The target was the nucleoid-associated protein JN11_02928 from Bacteroidota.

Target sequence: MFDKLMEAQQKAGEVKNRLDAITVTGTAEGGKITVTANGNKVVQSVTIEDAFFKDADKEELEELLAIAINKAMEQADNVSQSEMAAMTKEMFGGMGGLF

Starting nanobody, numbered sequentially along the chain: QVKLQQSGGGLVQPGGSLRLSCAASESVSKFFVLGWYRQAPGNQRELVATIISDGETNYADSVKGRFTISRDNAKNTVYLQMNNLEPGDTAVYYCNLRELLSDWTVLEYWGQGTQVTVSS

A model of the two together, with the target as the first chain:
Amino acid sequence: MFDKLMEAQQKAGEVKNRLDAITVTGTAEGGKITVTANGNKVVQSVTIEDAFFKDADKEELEELLAIAINKAMEQADNVSQSEMAAMTKEMFGGMGGLF
Amino acid sequence: QVKLQQSGGGLVQPGGSLRLSCAASESVSKFFVLGWYRQAPGNQRELVATIISDGETNYADSVKGRFTISRDNAKNTVYLQMNNLEPGDTAVYYCNLRELLSDWTVLEYWGQGTQVTVSS
Repeated sequence: MFDKLMEAQQKAGEVKNRLDAITVTGTAEGGKITVTANGNKVVQSVTIEDAFFKDADKEELEELLAIAINKAMEQADNVSQSEMAAMTKEMFGGMGGLF
Repeated sequence: QVKLQQSGGGLVQPGGSLRLSCAASESVSKFFVLGWYRQAPGNQRELVATIISDGETNYADSVKGRFTISRDNAKNTVYLQMNNLEPGDTAVYYCNLRELLSDWTVLEYWGQGTQVTVSS
């Protein structure tokens, strides 16, 4: 009876779990700053090259970190939107399952 | 929170047409699926039609070719055009909109229901 809502919630949960396992990256300064995140926008690591860290001033580093983070977030959005669209078509699209 | 206002039902002869409307109090673009369901007396509520965010549609076999779901994002309204109506289409019709929140919680909202009666 409420299984249609529960089915949608279960499928959304499966997508969320899949996105937790996907790693995306954003870089700045030719890879001297690298941010990794999962598909649900959880930052997993930030890496700054030692030599670049010693040479960069604070404002430069802060700006480049924001760039790398935003690129990682954009990649996370791309995979999340793709997974949501696939789930939606599977459940409710014209060639989807029974309703 | 989200309120749905239905209109457009009524009494019609077999072979006739009706268009049902469901106006949402918020943008219909926020919902990942929009649909119409119906319930005849003594029966379970059944899916009639869905439309998803990319415009792809799905229909119950009993209404394919006769019914068309559509939406108007500017009016925050979803429609069900019902052509060549049969007595078996007699039911209360409900619009249903589903929202996917950022934490992946699925919410759904129902309209108040619109009676459609097909009889001679």

All structures and binding outcomes described here were predicted by computation, not measured.

The first variant, Trp104Phe in the nanobody's CDR3, was predicted to weaken binding sharply. The tryptophan had lain against target Ala12, Val15, Lys16, Leu19 and Met84, hydrogen bonding to Asn40 and, through its backbone, to Gln9. With phenylalanine, the nanobody could not be placed reliably. A smaller ring with no polar group probably suited this broad, mostly greasy site less well. The starting design remained the baseline.

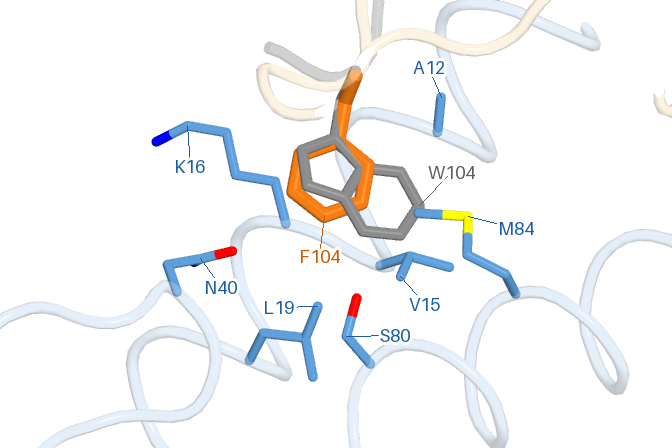
Trp104Phe near target Ala12, Val15, Lys16, Leu19, Asn40 and Met84, with the old side chain gray, the new one orange and target residues blue. Throughout, dashed lines are the polar contacts of just the one model drawn; some don't hold up in repeat predictions, and the text doesn't count them.

With Asp54Phe in CDR2, predicted affinity decreased. The aspartate had formed a salt bridge with target Lys89, which a phenyl ring cannot make. No dependable binding arrangement emerged, so the lost charge pairing was only a likely explanation. Asp54 stayed.

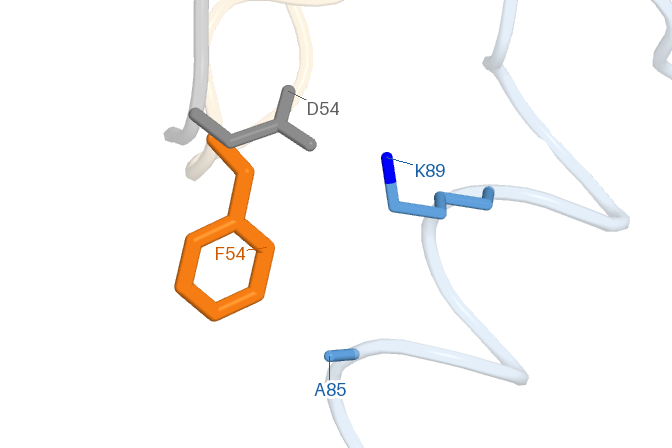
Asp54Phe laid onto the baseline pose, beside target Ala85 and Lys89.

Phe32Leu in CDR1 was predicted to be harmless, though it brought no gain and was not adopted. The phenylalanine had rested on target Thr88 and Phe92, whereas leucine met Met87. Binder Thr50 lost its hydrogen bond to the backbone of target Phe92, but binder Tyr37 and Arg98 reached target Phe99, and binder Trp110 reached target Met1. The gains and losses apparently balanced.

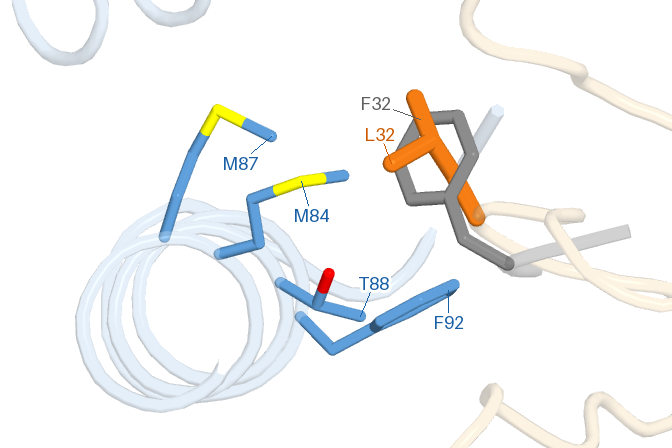
Phe32Leu among target Met84, Met87, Thr88 and Phe92.

Asp103Phe in CDR3 was predicted to be very harmful and was dropped. The aspartate had only grazed target Lys16, and the variant's position on the target was uncertain. So faint a contact did not explain so large an effect. Perhaps the aspartate helped shape the loop that presented binder Trp104.

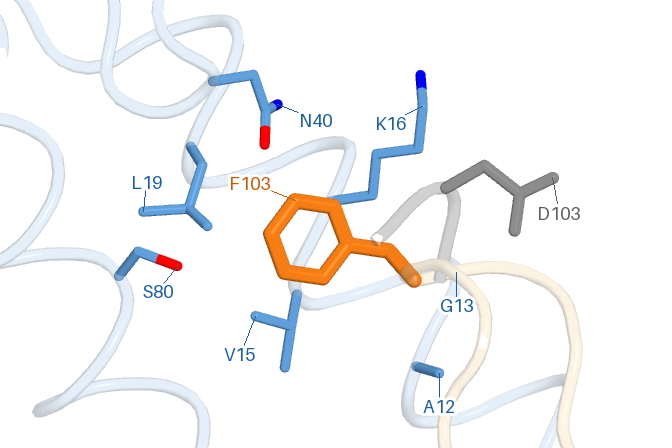
Asp103Phe laid onto the baseline pose, near target Ala12, Val15, Lys16, Leu19 and Asn40.

For Thr57Ile/Trp104Phe, predicted affinity decreased steeply, and no trustworthy complex was obtained. Thr57, in CDR2, had made a backbone-to-backbone hydrogen bond with target Gly94, something isoleucine could in principle retain. Since Trp104Phe alone had caused a large predicted loss, little could be learned about position 57. Neither change was kept.

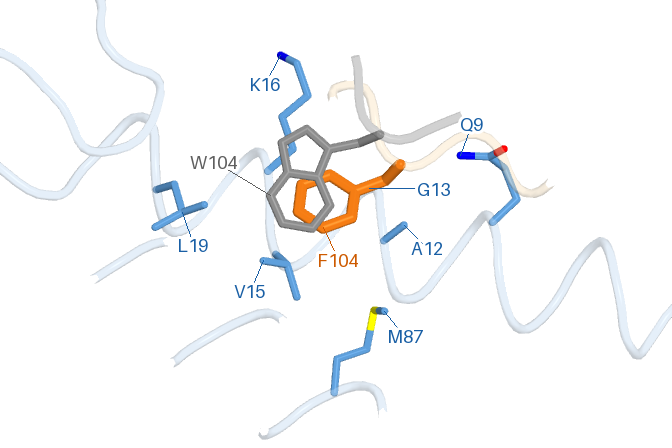
Trp104Phe from the double variant, laid onto the baseline pose near target Gln9, Ala12, Val15, Lys16, Leu19 and Met87.

Asp54Phe/Trp104Pro was predicted to impair binding severely and was set aside. It removed both the acid paired with target Lys89 and the large ring lying across target Ala12, Val15, Lys16 and Leu19. Proline also lacks a backbone NH and could have bent CDR3. The nanobody found no clear placement, and with Asp54Phe already unfavorable, proline's share of the loss could not be separated.

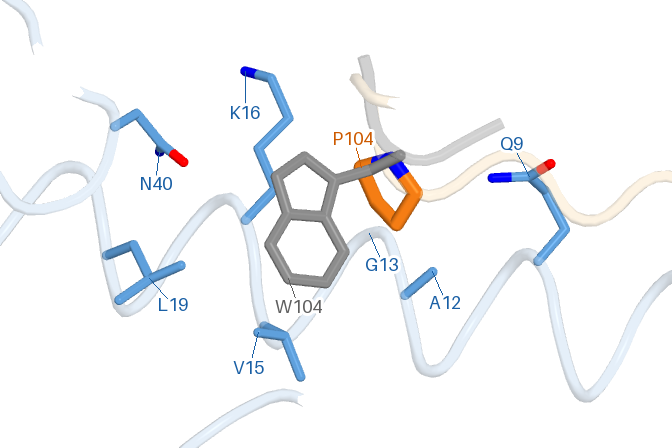
Trp104Pro from the double variant, laid onto the baseline pose near target Gln9, Ala12, Val15, Lys16, Leu19 and Asn40.

Thr50Leu/Glu56Asp, both in CDR2, was predicted to weaken binding. Thr50 had hydrogen bonded to the backbone of target Phe92, while Glu56 had paired with target Lys89 and bonded to the backbone of Gly94. The new contacts could not be established. Leucine's greater bulk or aspartate's shorter reach might have been responsible, and the baseline was unchanged.

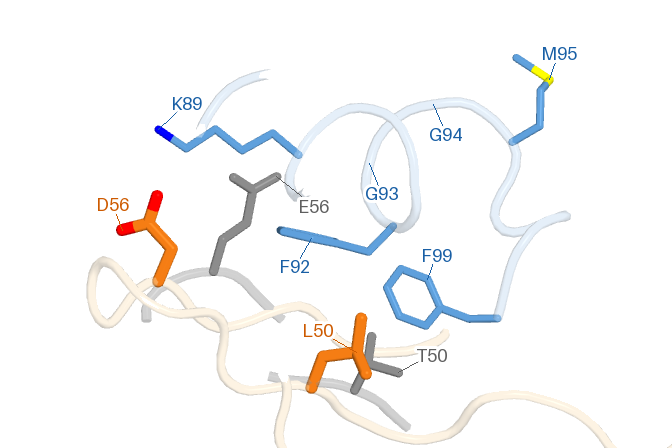
Thr50Leu/Glu56Asp near target Lys89, Phe92, Gly93, Gly94 and Phe99.

Glu56Leu left predicted affinity about where it was. The salt bridge to target Lys89 and the hydrogen bond to Gly94 gave way to simple packing against that lysine, whose long hydrocarbon stem can accommodate a nonpolar neighbor. With binder Asp54 still there to supply an acid, a second charge seemed dispensable. Glu56 was retained.

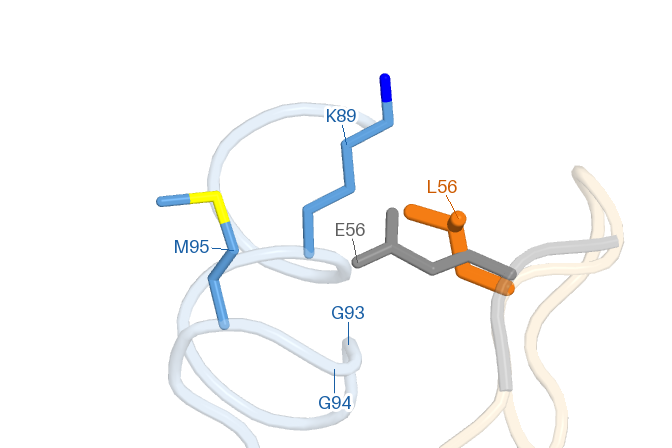
Glu56Leu beside target Lys89, Gly93, Gly94 and Met95.

Tyr59Phe/Arg98Gln was predicted to improve binding. In CDR2, Tyr59 had made no consistent contact, and phenylalanine just brushed target Phe99, against which binder Ala60 now packed. In CDR3, Arg98 had leaned on target Phe92, whereas glutamine only lightly touched Leu5, Ala8 and Phe92. Removing a hydroxyl and a positive charge may have suited these nonpolar surroundings, but neither change could be credited alone. The pair became the new baseline.

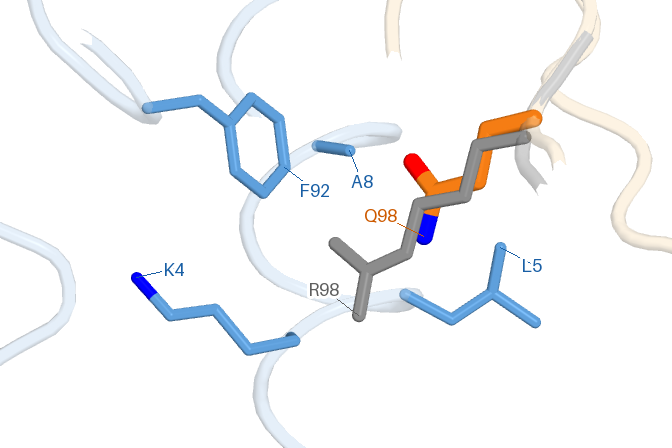
Arg98Gln from the double variant, near target Lys4, Leu5, Ala8 and Phe92.

Phe31Tyr in CDR1 was predicted to be helpful and was carried forward. Neither ring made a lasting contact with the target, and the only gain was packing between binder Thr50 and target Phe99. The contacts offered no direct explanation, although a hydroxyl might make an exposed ring more comfortable in water.

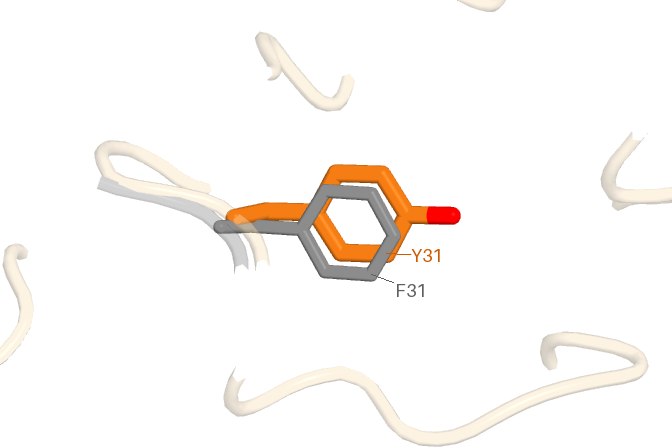
Phe31Tyr, with no target residue close enough to be drawn.

With Gly35Tyr, also in CDR1, predicted affinity increased. Glycine had made no steady contact, but tyrosine packed against target Lys4 and hydrogen bonded to the backbone of Met91, plausibly filling space the glycine had left empty. Binder Tyr31 now met target Met84 and Ala85, and binder Leu100 gained target Met87. In exchange, binder Phe32 let go of target Met87 and Thr88, and binder Thr50 lost its hydrogen bond to target Phe92. Tyr35 joined the baseline.

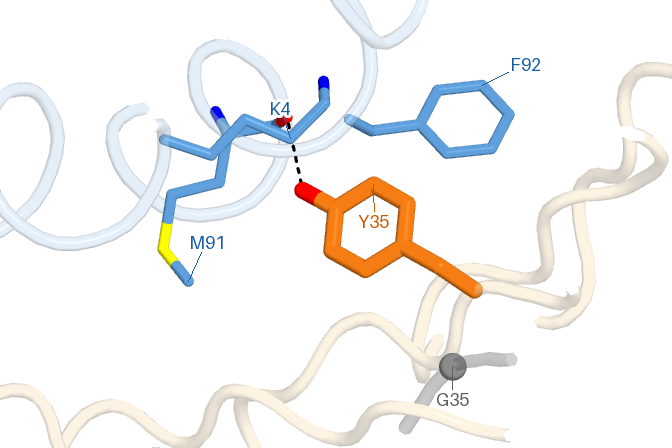
Gly35Tyr beside target Lys4, Met91 and Phe92.

Trp104Phe, made on this baseline, was predicted to be harmful, though less drastically than before. Here tryptophan had covered target Ala12, Val15, Lys16, Leu19, Glu83, Met84 and Met87, without its earlier hydrogen bond to Asn40. Phenylalanine kept most of that surface but missed Glu83 and Met87, suggesting that it was too small. Binder Lys30 and Tyr31 gained hydrogen bonds to target Gln81, while binder Ile52 and Ala60 lost target Thr88 and Phe99, respectively. The tryptophan stayed.

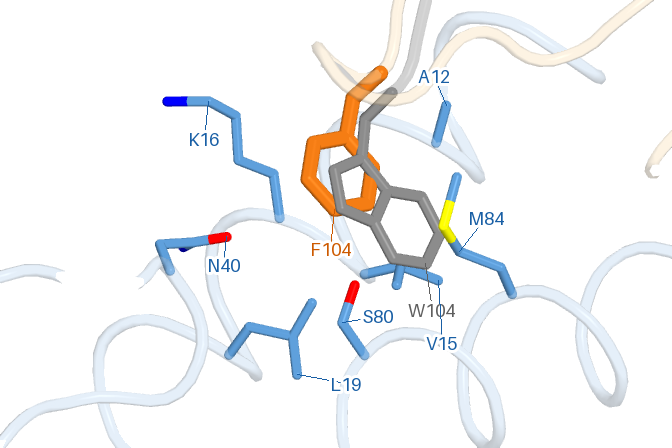
Trp104Phe against target Ala12, Val15, Lys16, Leu19 and Met84, with Asn40 and Ser80 nearby.

Gln98Val/Trp104Tyr was predicted to leave binding essentially unchanged and was not adopted. Valine traded the glutamine's contact with target Leu5 for target Phe92 and Leu98. Tyrosine covered less of the helical surface than tryptophan, keeping target Lys16, Leu19 and Met84, but it packed against and hydrogen bonded to Asn40, and its backbone bonded to Gln9. That polar anchoring may have offset the smaller ring in a way phenylalanine could not. Binder Asn58 also gained target Gly94, while binder Tyr35, Ile52 and Ala60 lost target Lys4, Thr88 and Phe99, respectively.

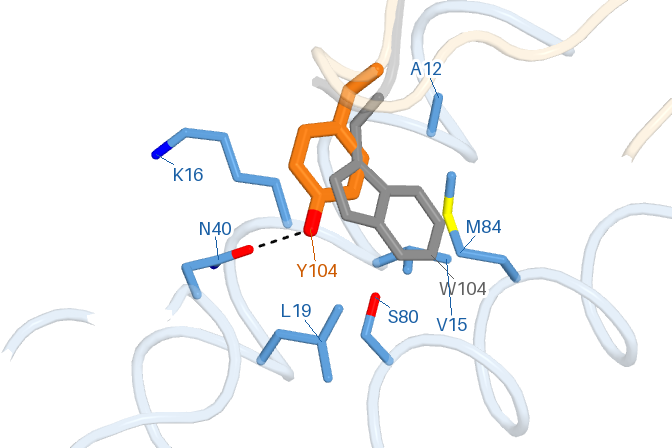
Trp104Tyr from the double variant, near target Ala12, Val15, Lys16, Leu19, Asn40 and Met84.

Gln98Val alone was predicted to be harmless, with no advantage over the baseline, which kept its glutamine. Valine again left target Leu5 for target Phe92 and Leu98, and binder Tyr31 picked up target Gln81. The same contacts with target Lys4, Thr88 and Phe99 disappeared, so those losses probably followed from the valine. Its neutral result also implied that Tyr104 had been tolerated in its own right.

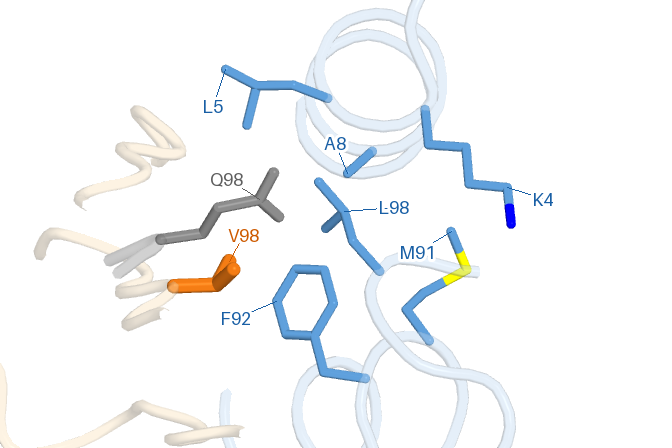
Gln98Val among target Lys4, Leu5, Ala8, Met91, Phe92 and Leu98.

Ile52Phe in CDR2 was predicted to impair binding. Isoleucine had nestled against target Thr88, Lys89 and Phe92. Phenylalanine kept only Phe92 and added Gly93, while binder Ala60 lost target Phe99. A compact, branched side chain seemed to fit this stretch of helix better than a flat ring, and Ile52 remained.

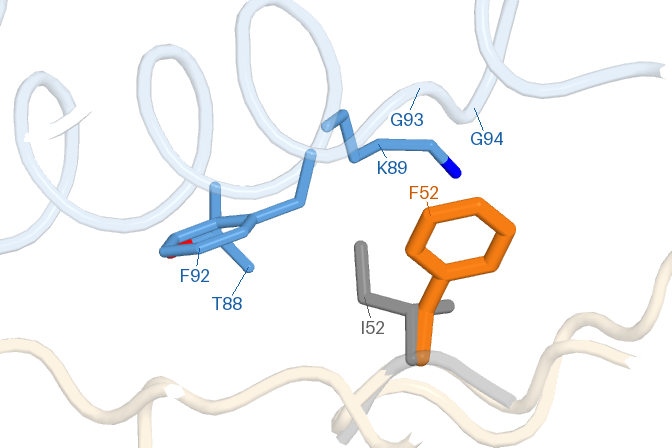
Ile52Phe beside target Thr88, Lys89, Phe92, Gly93 and Gly94.

Glu56Asp made no appreciable difference to predicted affinity and was not kept. The shorter acid preserved the salt bridge with target Lys89 but gave up the glutamate's packing on Phe92. This pointed to Thr50Leu as the likelier cause of the earlier paired loss, although the baselines differed. Since Thr50's hydrogen bond had vanished in other variants without a predicted penalty, leucine's bulk was the more plausible problem.

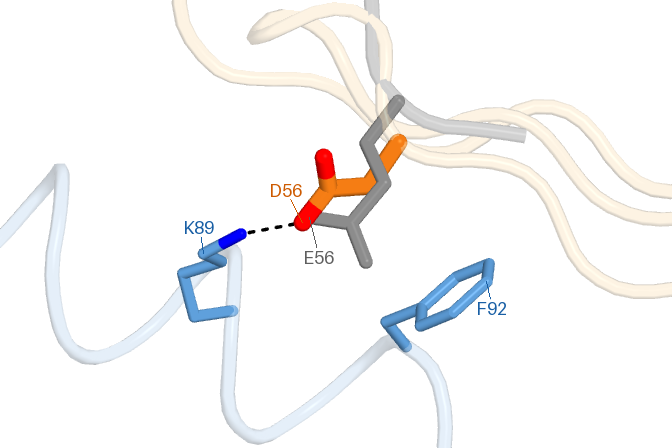
Glu56Asp beside target Lys89 and Phe92.

The best design overall carried Phe31Tyr/Gly35Tyr/Tyr59Phe/Arg98Gln. It was predicted to bind far more strongly than the starting nanobody, with moderate confidence in the modelled interface.

Final sequence: QVKLQQSGGGLVQPGGSLRLSCAASESVSKYFVLYWYRQAPGNQRELVATIISDGETNFADSVKGRFTISRDNAKNTVYLQMNNLEPGDTAVYYCNLQELLSDWTVLEYWGQGTQVTVSS

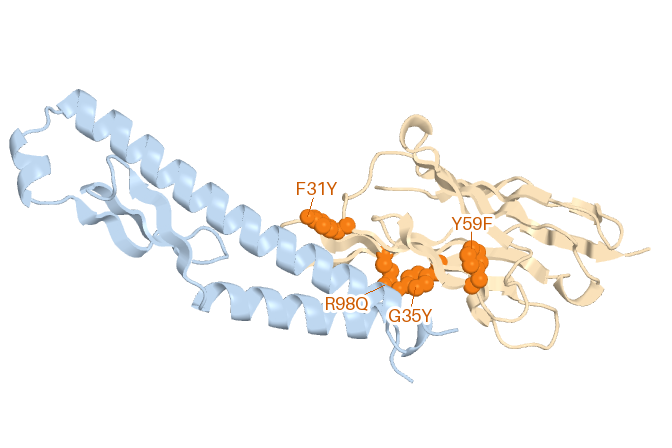
The whole final complex, with the target pale blue, the binder pale orange and the side chains that differ from the start as orange spheres.

The predictions favored a binder that covered the nonpolar faces of two target helices and reached the nearby Phe99. Binder position 104 needed a large aromatic residue over target Ala12, Val15, Lys16, Leu19 and Met84, with tryptophan working well and tyrosine apparently acceptable. Binder Val106 and Glu108 extended that coverage toward target Leu5, and Leu100 and Tyr31 met the region around target Met84. Tyrosine at binder position 35 supplied both packing on target Lys4 and a hydrogen bond to the Met91 backbone.

Around target Thr88, Lys89, Phe92 and Phe99, the predictions favored compact side chains such as binder Ile52 and Thr50, supported by Val33, Leu47, Asn58 and Ala60, with an acid at position 54 facing the lysine. Binder position 56 was more forgiving, accepting either acid or leucine, and position 98 accepted glutamine or valine. The changes to avoid were phenylalanine at binder positions 52, 54, 103 and 104 and, less certainly because they appeared only in pairs, leucine at 50 and proline at 104.